# Mutating a minibinder against a CRM domain-containing protein

The target is a CRM domain-containing protein from unclassified Euryarchaeota.

Target sequence: MSKGVPKAISKMAKSPALEITLRIGKDGISEPFLSELVDQLKRRDLVKLKANKSISSNRKNRQQMFSEISERVGSTIVFQRGNVAVFWRTSLQ

Starting minibinder: GPRAERTAREVYEIFRELPPETVLRLLRNMSPAMIPATVAVATRSGDLEMGRMVREQGEEVEAEKRARAAQ

The two are predicted to dock like this:
């Protein structure tokens, strides 16, 4: 589970100090959304995003959606609760 | 308040365990109120370099936001 995620990063991901900077609206996982997420990850180590209620009807759908985002951008999910997920910029080698 | 103070102390302790370049990137999506609170905690802890770094990066992030909004 913890695949080399530093303890400090895990703690920061859970912190209320981390601001939501990206939202998933009714267009879902669009190319503009993924492009913006990648751009934010280049500038930040953690990106906290929130799925709006219009597209996150149940837990299973939310988990599948966040997992798809993770795979498509190559970024690790380090915290998820409800409609919120935090992605960690990973140096893929 | 007491919760905000506790959060700022927690953030400061996290930042002490991270490389400076990582701290600078994390500051880009911290809530605005948390930046001065974290500066205050770092300063009271005698960690003047962290306090200065957090303050200056917070100013840079706000300047960057204004520049992007003006485009």
């Amino acid at each position: 589970m913890s695949k080399g995620v530093p303890k400090a990063i895990s703690k920061m991901a859970k912190s209320p100090a981390l601001e939501i900077t990206l939202r998933i609206g009714k267009d879902g996982i669009s190319e503009p959304f993924l492009s913006e997420l990648v751009d934010q990850l280049k500038r930040r180590d953690l990106v906290k995003l929130k799925a709006n209620k219009s597209i996150s009807s149940n837990r299973k759908n939310r988990q599948q959606m966040f997992s798809e985002i993770s795979e498509r951008v190559g970024s690790t999910i380090v915290f998820q609760r409800g409609n919120v997920a935090v992605f960690w910029r990973t140096s893929l080698q | 308040g007491p919760r905000a103070e506790r959060t700022a102390r927690e953030v400061y302790e996290i930042f002490r365990e991270l490389p400076p370049e990582t701290v600078l990137r994390l500051l880009r999506n911290m809530s605005p109120a948390m930046i001065p609170a974290t500066v205050a905690v770092a300063t009271r802890s005698g960690d003047l370099e962290m306090g200065r770094m957090v303050r200056e990066q917070g100013e840079e992030v706000e300047a960057e936001k204004r520049a992007r909004a003006a485009q």

All structures and changes in binding described here are computational predictions, not measurements.

## Val11Phe/Ile14Ala/Asn29Phe

How does the starting binder respond to Val11Phe/Ile14Ala/Asn29Phe?

The combination is predicted to be severely damaging, and the mutant cannot be placed reliably on the target. In the parent sequence, Val11 of helix 1 only grazes the target, while Ile14 rests against target Ala8, Lys11 and Met12. Asn29, in helix 2, hydrogen-bonds to the backbone of target Glu19 and Leu46. Alanine offers less hydrophobic surface and phenylalanine lacks asparagine's polar amide, so either could contribute.

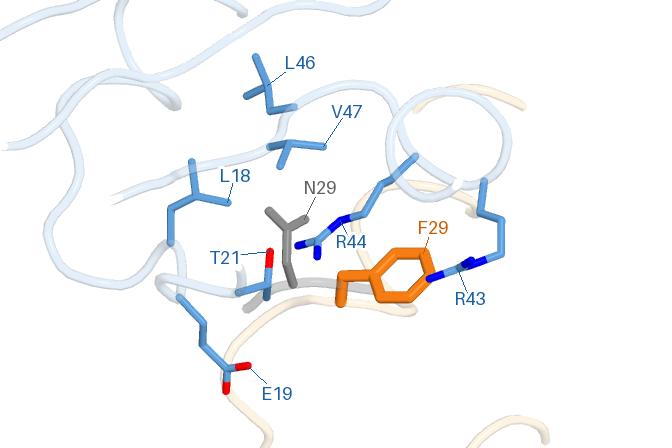
Asn29Phe near target Glu19, Arg44 and Leu46, with the old side chain gray, the new one orange and the target's residues blue. In every panel, a dashed line is a polar contact in that particular model; some don't hold up in repeat predictions, and the text doesn't count them.

## Leu18Met/Leu26Phe

What follows from Leu18Met/Leu26Phe, in the binder's first loop and helix 2?

The modelled interface deteriorates. Leu18 meets target Ala8 and Ile9, but methionine keeps only Ala8. Phe26 retains leucine's contacts with target Met12 and Leu46 and adds Ile9 and Asp45, while binder Arg25 and Arg28 lose packing against target Arg43. The larger ring may unsettle its neighbours, though the two mutations cannot be separated.

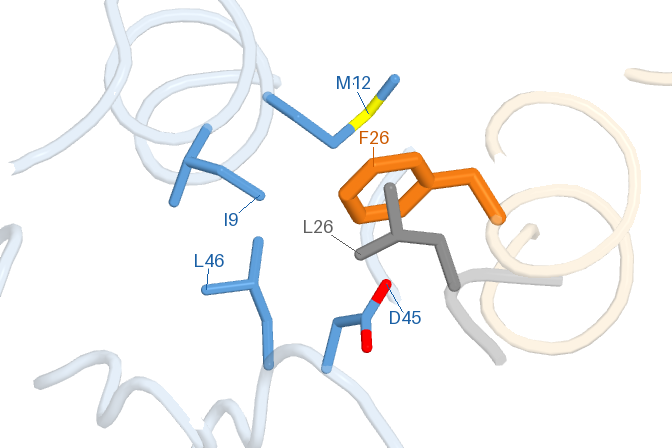
Leu26Phe among target Ile9, Met12, Asp45 and Leu46.

## Ile14Phe/Arg25Gln/Ser31Pro

What is the effect of Ile14Phe/Arg25Gln/Ser31Pro on the binder?

The modelled interface deteriorates sharply, leaving no trustworthy arrangement of the two chains. Phe14 adds bulk where isoleucine meets the target's helix. Gln25 cannot form arginine's salt bridge with target Asp45. Ser31, in a loop, makes a backbone hydrogen bond with target Ala17, which proline, being rigid and lacking a backbone NH, could disturb.

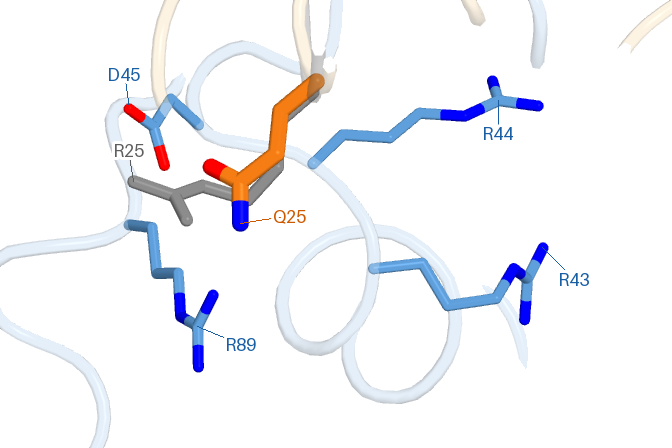
Arg25Gln beside target Arg43, Arg44, Asp45 and Arg89.

## Ala37Leu

What does Ala37Leu do in the binder's helix 3?

It is predicted to be advantageous and becomes part of the parent sequence. Neither alanine nor leucine makes a lasting contact with the target, and binder Arg25 and Arg28 actually lose some packing. The contacts do not explain the gain, though leucine might fill out the binder's own fold.

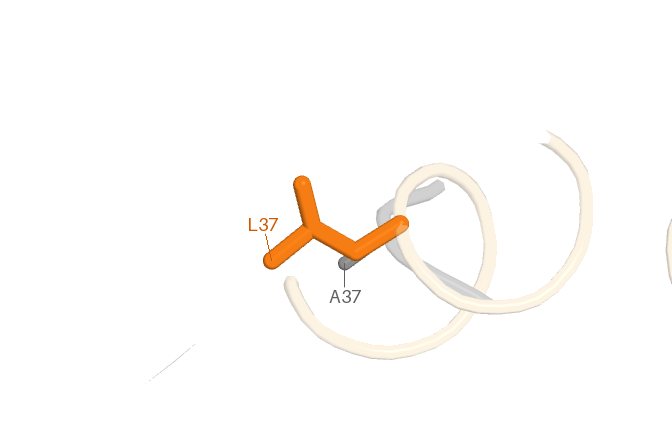
Ala37Leu, with no target residue near enough to draw.

## Thr22Trp/Leu26Ser/Arg28Phe

How does the binder fare with Thr22Trp/Leu26Ser/Arg28Phe, all in helix 2?

This mutant is predicted to be damaging. Trp22 reaches target Ile9, where threonine only brushed Asp45. However, Ser26 gives up leucine's packing against target Met12 and Leu46, and the backbone hydrogen bond from position 28 to target Arg44 disappears. New contacts elsewhere, including a salt bridge from binder Glu17 to target Lys11, apparently do not compensate.

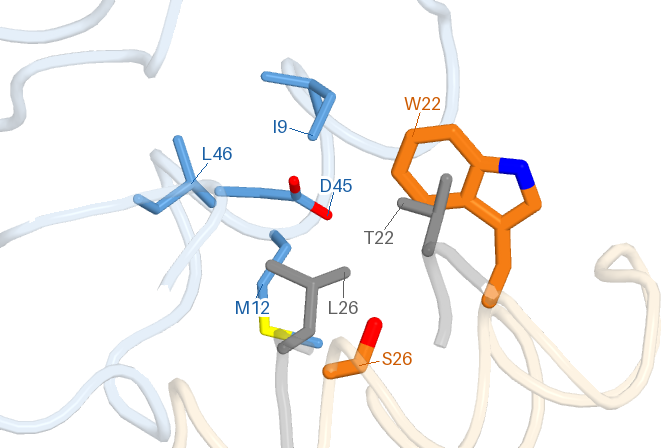
Thr22Trp and Leu26Ser near target Ile9, Met12, Asp45 and Leu46.

## Leu26Tyr/Ser31Asn

What happens when the binder carries Leu26Tyr/Ser31Asn?

The pair is predicted to be highly damaging, and no dependable complex emerges. Tyrosine brings a large ring and a hydroxyl to leucine's hydrophobic site between target Met12 and Leu46, plausibly a poor fit. Asn31 could also alter the loop that hydrogen-bonds to target Ala17.

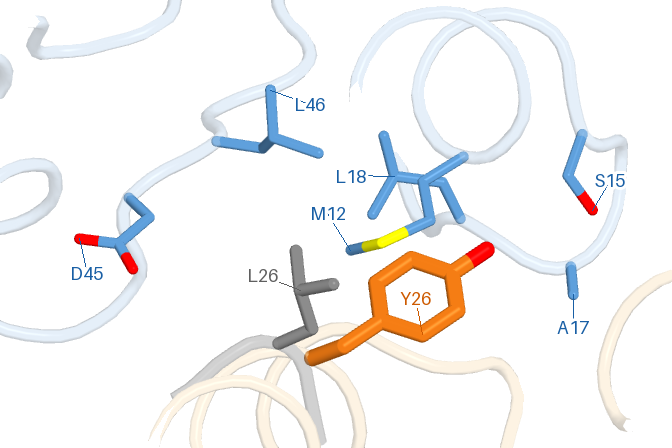
Leu26Tyr near target Met12, Leu18 and Leu46.

## Glu21Gln

What comes of Glu21Gln in the binder's helix 2?

The mutation is predicted to be tolerated, with essentially no change, and the parent sequence stays as it is. Neither side chain engages the target consistently, so this charge seems to matter little by itself.

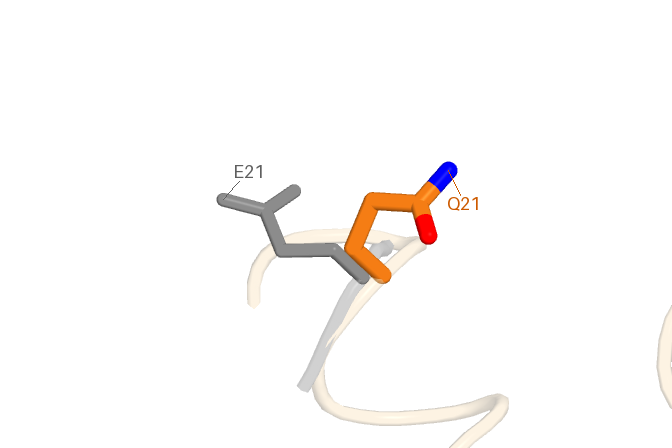
Glu21Gln, with no target residue within drawing range.

## Thr7Ile/Glu21Gln/Glu56Arg

How does the binder respond to Thr7Ile/Glu21Gln/Glu56Arg?

The modelled interface improves, and all three mutations are carried forward. In helix 1, Thr7 lies against target Pro16 and Ala17. Isoleucine contacts only Pro16, but its hydrocarbon side chain may suit that nonpolar ring better. Positions 21 and 56 have no sustained target contact. Since Glu21Gln alone is neutral, Thr7Ile or Glu56Arg is the likelier source of the gain.

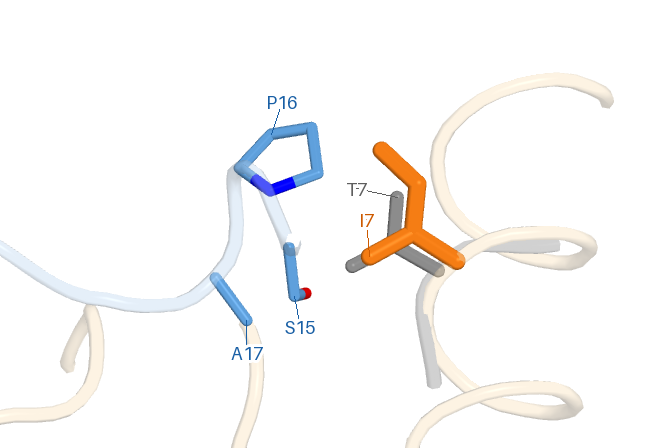
Thr7Ile beside target Ser15, Pro16 and Ala17.

## Val23Ile

What is the effect of Val23Ile in the binder's helix 2?

It is predicted to be damaging. Position 23 has no regular target contact with either residue, yet binder Leu18 loses target Ile9, and binder Arg68 comes near the like-charged target Arg43. Binder Asn29 and Met30 gain contacts nonetheless. The extra carbon may shift how the binder's helices sit, an indirect effect.

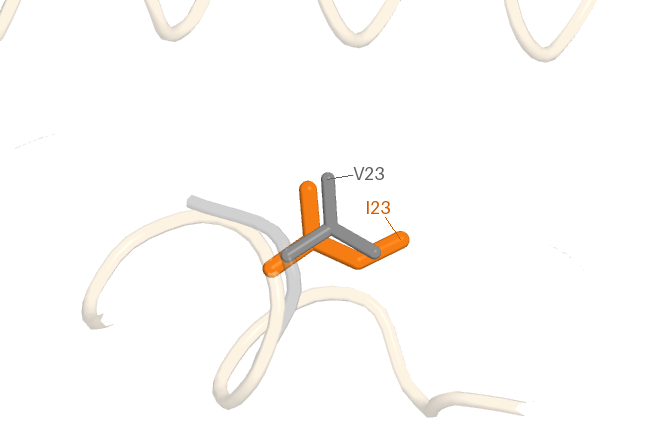
Val23Ile, with no target residue close enough to show.

## Val23Ile/Gln57Met

What happens when Val23Ile is paired with Gln57Met in the binder's helix 4?

The modelled interface deteriorates here too. Neither position holds a contact with the target. Binder Ile7 and Met30 pick up target Ala17, and binder Arg28 hydrogen-bonds to the backbone of target Arg43, but binder Leu18 again loses target Ile9. The repeated loss suggests that Val23Ile causes it and that Met57 offers no rescue.

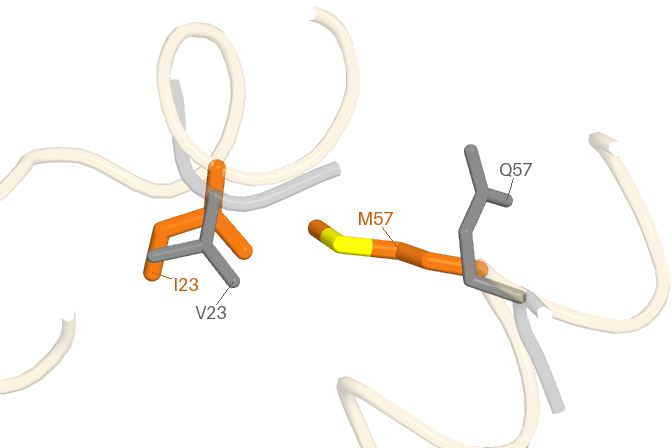
Val23Ile and Gln57Met, with no target residue near enough to draw.

## Phe15Tyr/Asn29Glu

How does the binder fare with Phe15Tyr/Asn29Glu?

The modelled interface deteriorates greatly. Tyr15, in helix 1, sits more fully against target Met12 than phenylalanine does. Glu29 keeps the hydrogen bonds to the backbone of target Glu19 and Leu46 and adds one to that of Asp45, but brings a negative charge close to this aspartate. Repulsion may outweigh the extra bond, and binder Leu18 also loses target Ile9.

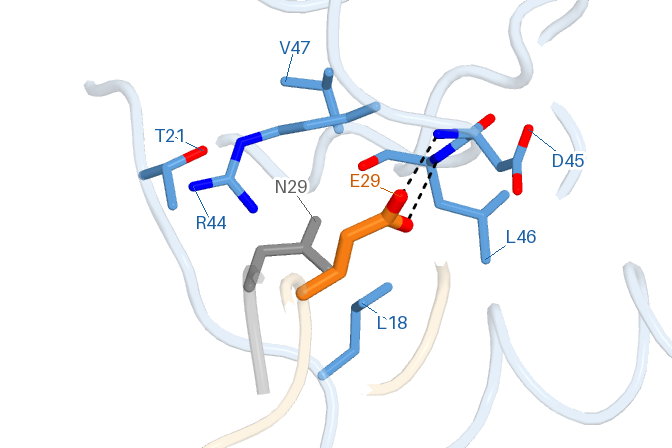
Asn29Glu near target Arg44, Asp45 and Leu46.

## Ile7Trp/Arg25Glu

What does Ile7Trp/Arg25Glu do to the binder?

It is predicted to be very damaging, with no credible docking of the mutant. Glu25 would turn arginine's salt bridge with target Asp45 into a meeting of negative charges, even though it removes the like-charge pairing with target Arg89. Tryptophan may also be too bulky for isoleucine's place against target Pro16.

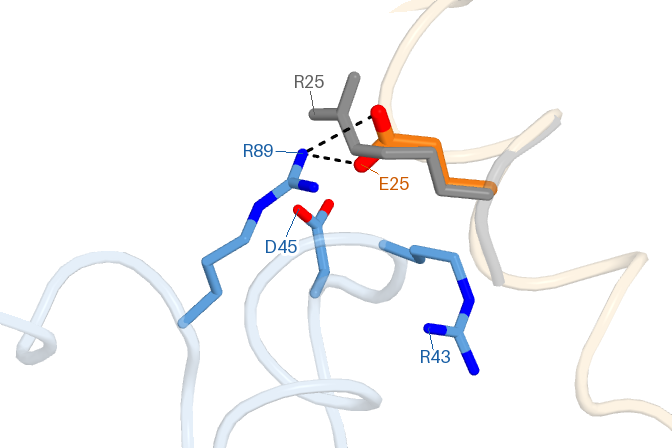
Arg25Glu beside target Arg43, Asp45 and Arg89.

## Ile7Asn/Pro32Arg

What follows from Ile7Asn/Pro32Arg, in the binder's helices 1 and 3?

A large deterioration of the modelled interface follows. Asn7 still meets target Pro16, Arg32 only skims target Glu19 as proline does, and binder Asn29 gains a hydrogen bond to target Arg44. These contacts do not account for the drop. A polar amide may suit Pro16 poorly, or Pro32 may be needed to shape the start of helix 3.

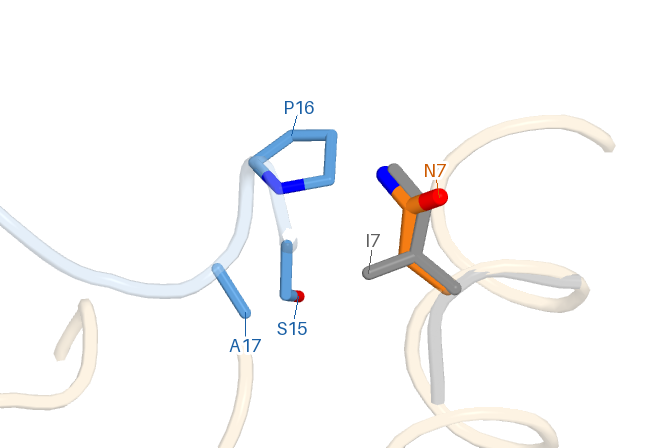
Ile7Asn beside target Ser15, Pro16 and Ala17.

## Ile7Val/Leu18Gln/Asn29Asp

How does the binder respond to Ile7Val/Leu18Gln/Asn29Asp?

These mutations are predicted to be severely damaging, and the mutant's position on the target becomes uncertain. Val7 offers target Pro16 less surface, and Gln18 puts a polar group where leucine covers target Ala8 and Ile9. Asp29 resembles asparagine in shape, but its side chain cannot normally donate a hydrogen bond to the target's backbone and is negatively charged, like Glu29. Any of the three could be responsible.

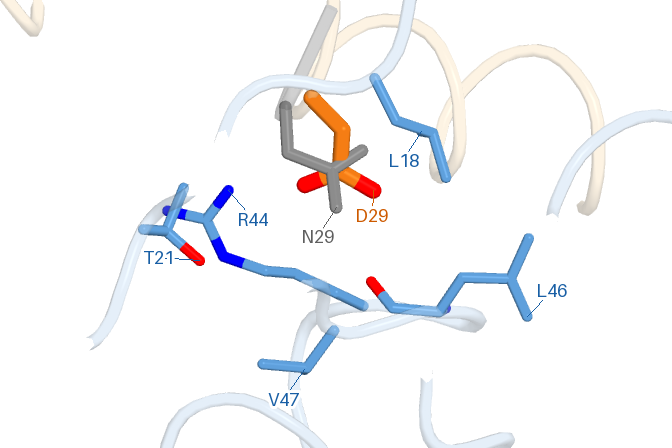
Asn29Asp laid onto the parent's pose, near target Leu18, Arg44 and Leu46.

## Arg25Asn/Leu26Tyr/Arg28Ile

What is the effect of Arg25Asn/Leu26Tyr/Arg28Ile along the binder's helix 2?

The modelled interface deteriorates steeply. Asn25 loses the salt bridge and scarcely reaches target Asp45, while Ile28 leans on target Arg44 without the earlier backbone hydrogen bond. Tyr26 contacts target Met12, Leu18 and Leu46, but binder Leu18 loses target Ile9 and binder Met30 loses target Met12. Both Leu26Tyr mutants fare badly, which suggests crowding by the ring without proving it.

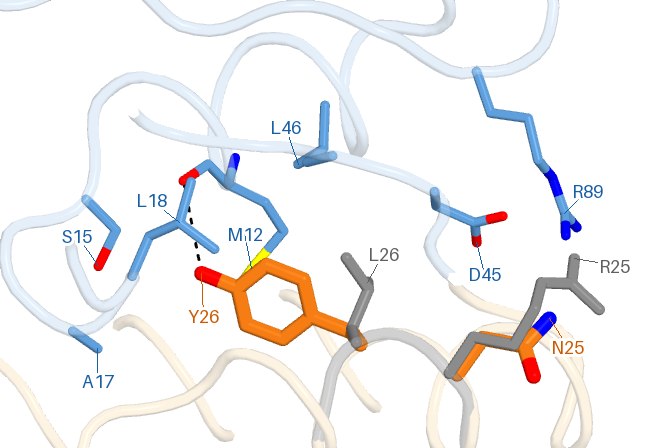
Leu26Tyr and Arg25Asn near target Met12, Leu18, Asp45 and Leu46.

## Pro36Arg/Lys65Arg

What comes of Pro36Arg/Lys65Arg, in the binder's helices 3 and 4?

The pair is predicted to be advantageous and joins the parent sequence. Arg65 forms a salt bridge with target Glu19, whereas lysine has no lasting contact. Binder Ile7 and Met30 gain packing against target Ala17, although binder Ser31 loses its backbone bond there. Position 36 stays out of steady contact, but replacing proline may benefit its helix, so the salt bridge cannot take sole credit.

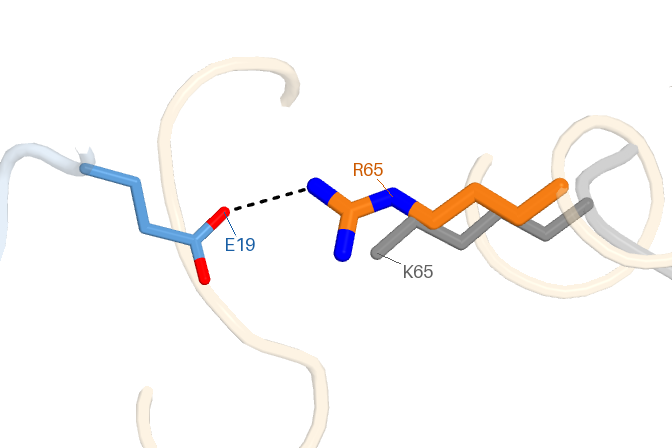
Lys65Arg with target Glu19.

## Leu26Glu

What happens with Leu26Glu in the binder's helix 2?

This mutation is predicted to be extremely damaging, and no reliable complex is found. Leucine nestles against target Met12 and Leu46, where a carboxylate would probably be costly to bury. As the only change, it shows directly how sensitive the prediction is to position 26.

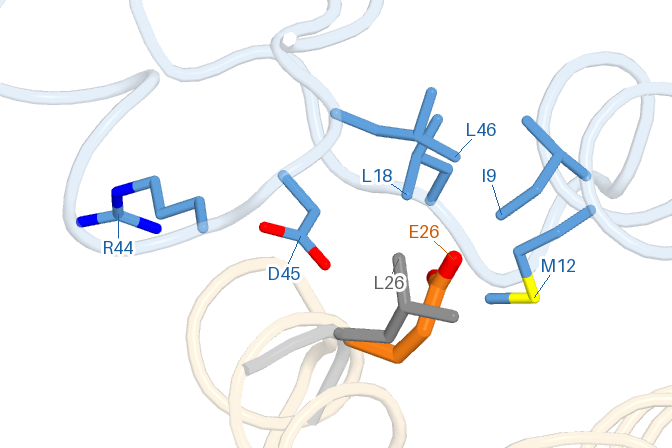
Leu26Glu laid onto the parent's pose, near target Met12, Asp45 and Leu46.

## Arg25Asn/Arg55Glu

How does the binder fare with Arg25Asn/Arg55Glu?

The modelled interface improves, and both mutations are kept. Asn25 preserves the packing against target Arg43, Arg44 and Asp45, trades the salt bridge for a hydrogen bond to Asp45, and ends the like-charge pairing with target Arg89. Binder Arg28 gains a hydrogen bond to the backbone of target Arg43, while binder Arg65 loses its salt bridge and binder Arg68 approaches the like-charged Arg43.

Position 55, in helix 4, has no steady target contact, but less positive charge overall may suit this arginine-rich surface. The earlier setback with Asn25 may therefore owe more to Leu26Tyr or Arg28Ile, though the parent sequence also differs.

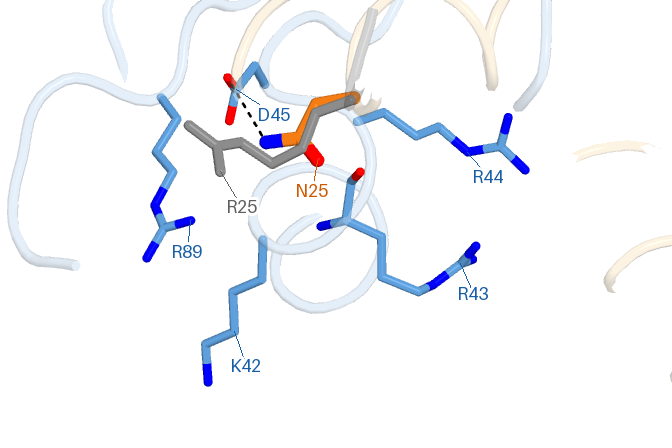
Arg25Asn beside target Arg43, Arg44, Asp45 and Arg89.

## Thr7Ile/Glu21Gln/Arg25Asn/Pro36Arg/Ala37Leu/Arg55Glu/Glu56Arg/Lys65Arg

The best design carries these eight mutations. Its modelled interface is far better than the starting one and is predicted with confidence.

Final minibinder: GPRAERIAREVYEIFRELPPQTVLNLLRNMSPAMIRLTVAVATRSGDLEMGRMVERQGEEVEAERRARAAQ

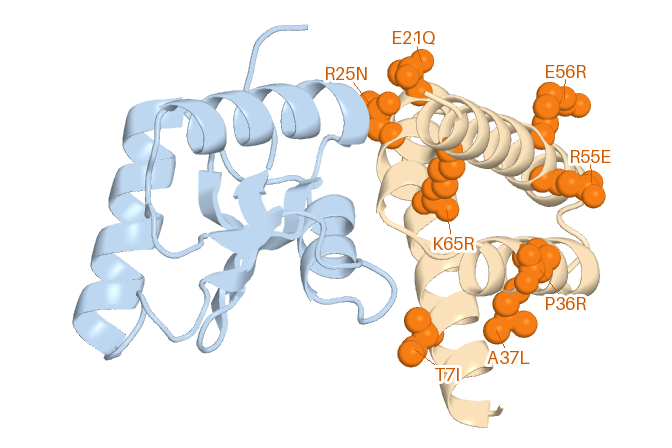
The final complex, with the target pale blue, the binder pale orange and the side chains that differ from the start as orange spheres.

## What the predictions favor

The predictions favor medium-sized hydrophobic side chains over the target's nonpolar surface. Binder Leu26 meets target Met12 and Leu46, binder Ile14 meets target Ala8, Lys11 and Met12, and binder Leu18 meets target Ala8 and Ile9. Binder Ile7 and Met30 extend this cover to target Pro16 and Ala17. The evidence is strongest at position 26, where every mutant with an aromatic, small polar or acidic residue does worse, although only glutamate is tested alone.

Beside that patch, they favor neutral hydrogen-bonding groups. Binder Asn29 bonds to the backbone of target Glu19, Arg44 and Leu46, and binder Arg28 to that of target Arg43 and Arg44. Binder position 25 appears to need a partner for target Asp45, and asparagine can serve without placing a positive charge near target Arg89.

The changes to avoid are acidic residues at binder positions 25, 26 and 29, large rings at 26, and Val23Ile, with the caution that the acids at 25 and 29 appear only alongside other mutations. Extra contacts do not guarantee a better prediction, and positions without target contacts still count: the predictions favor leucine at 37 and the original valine at 23.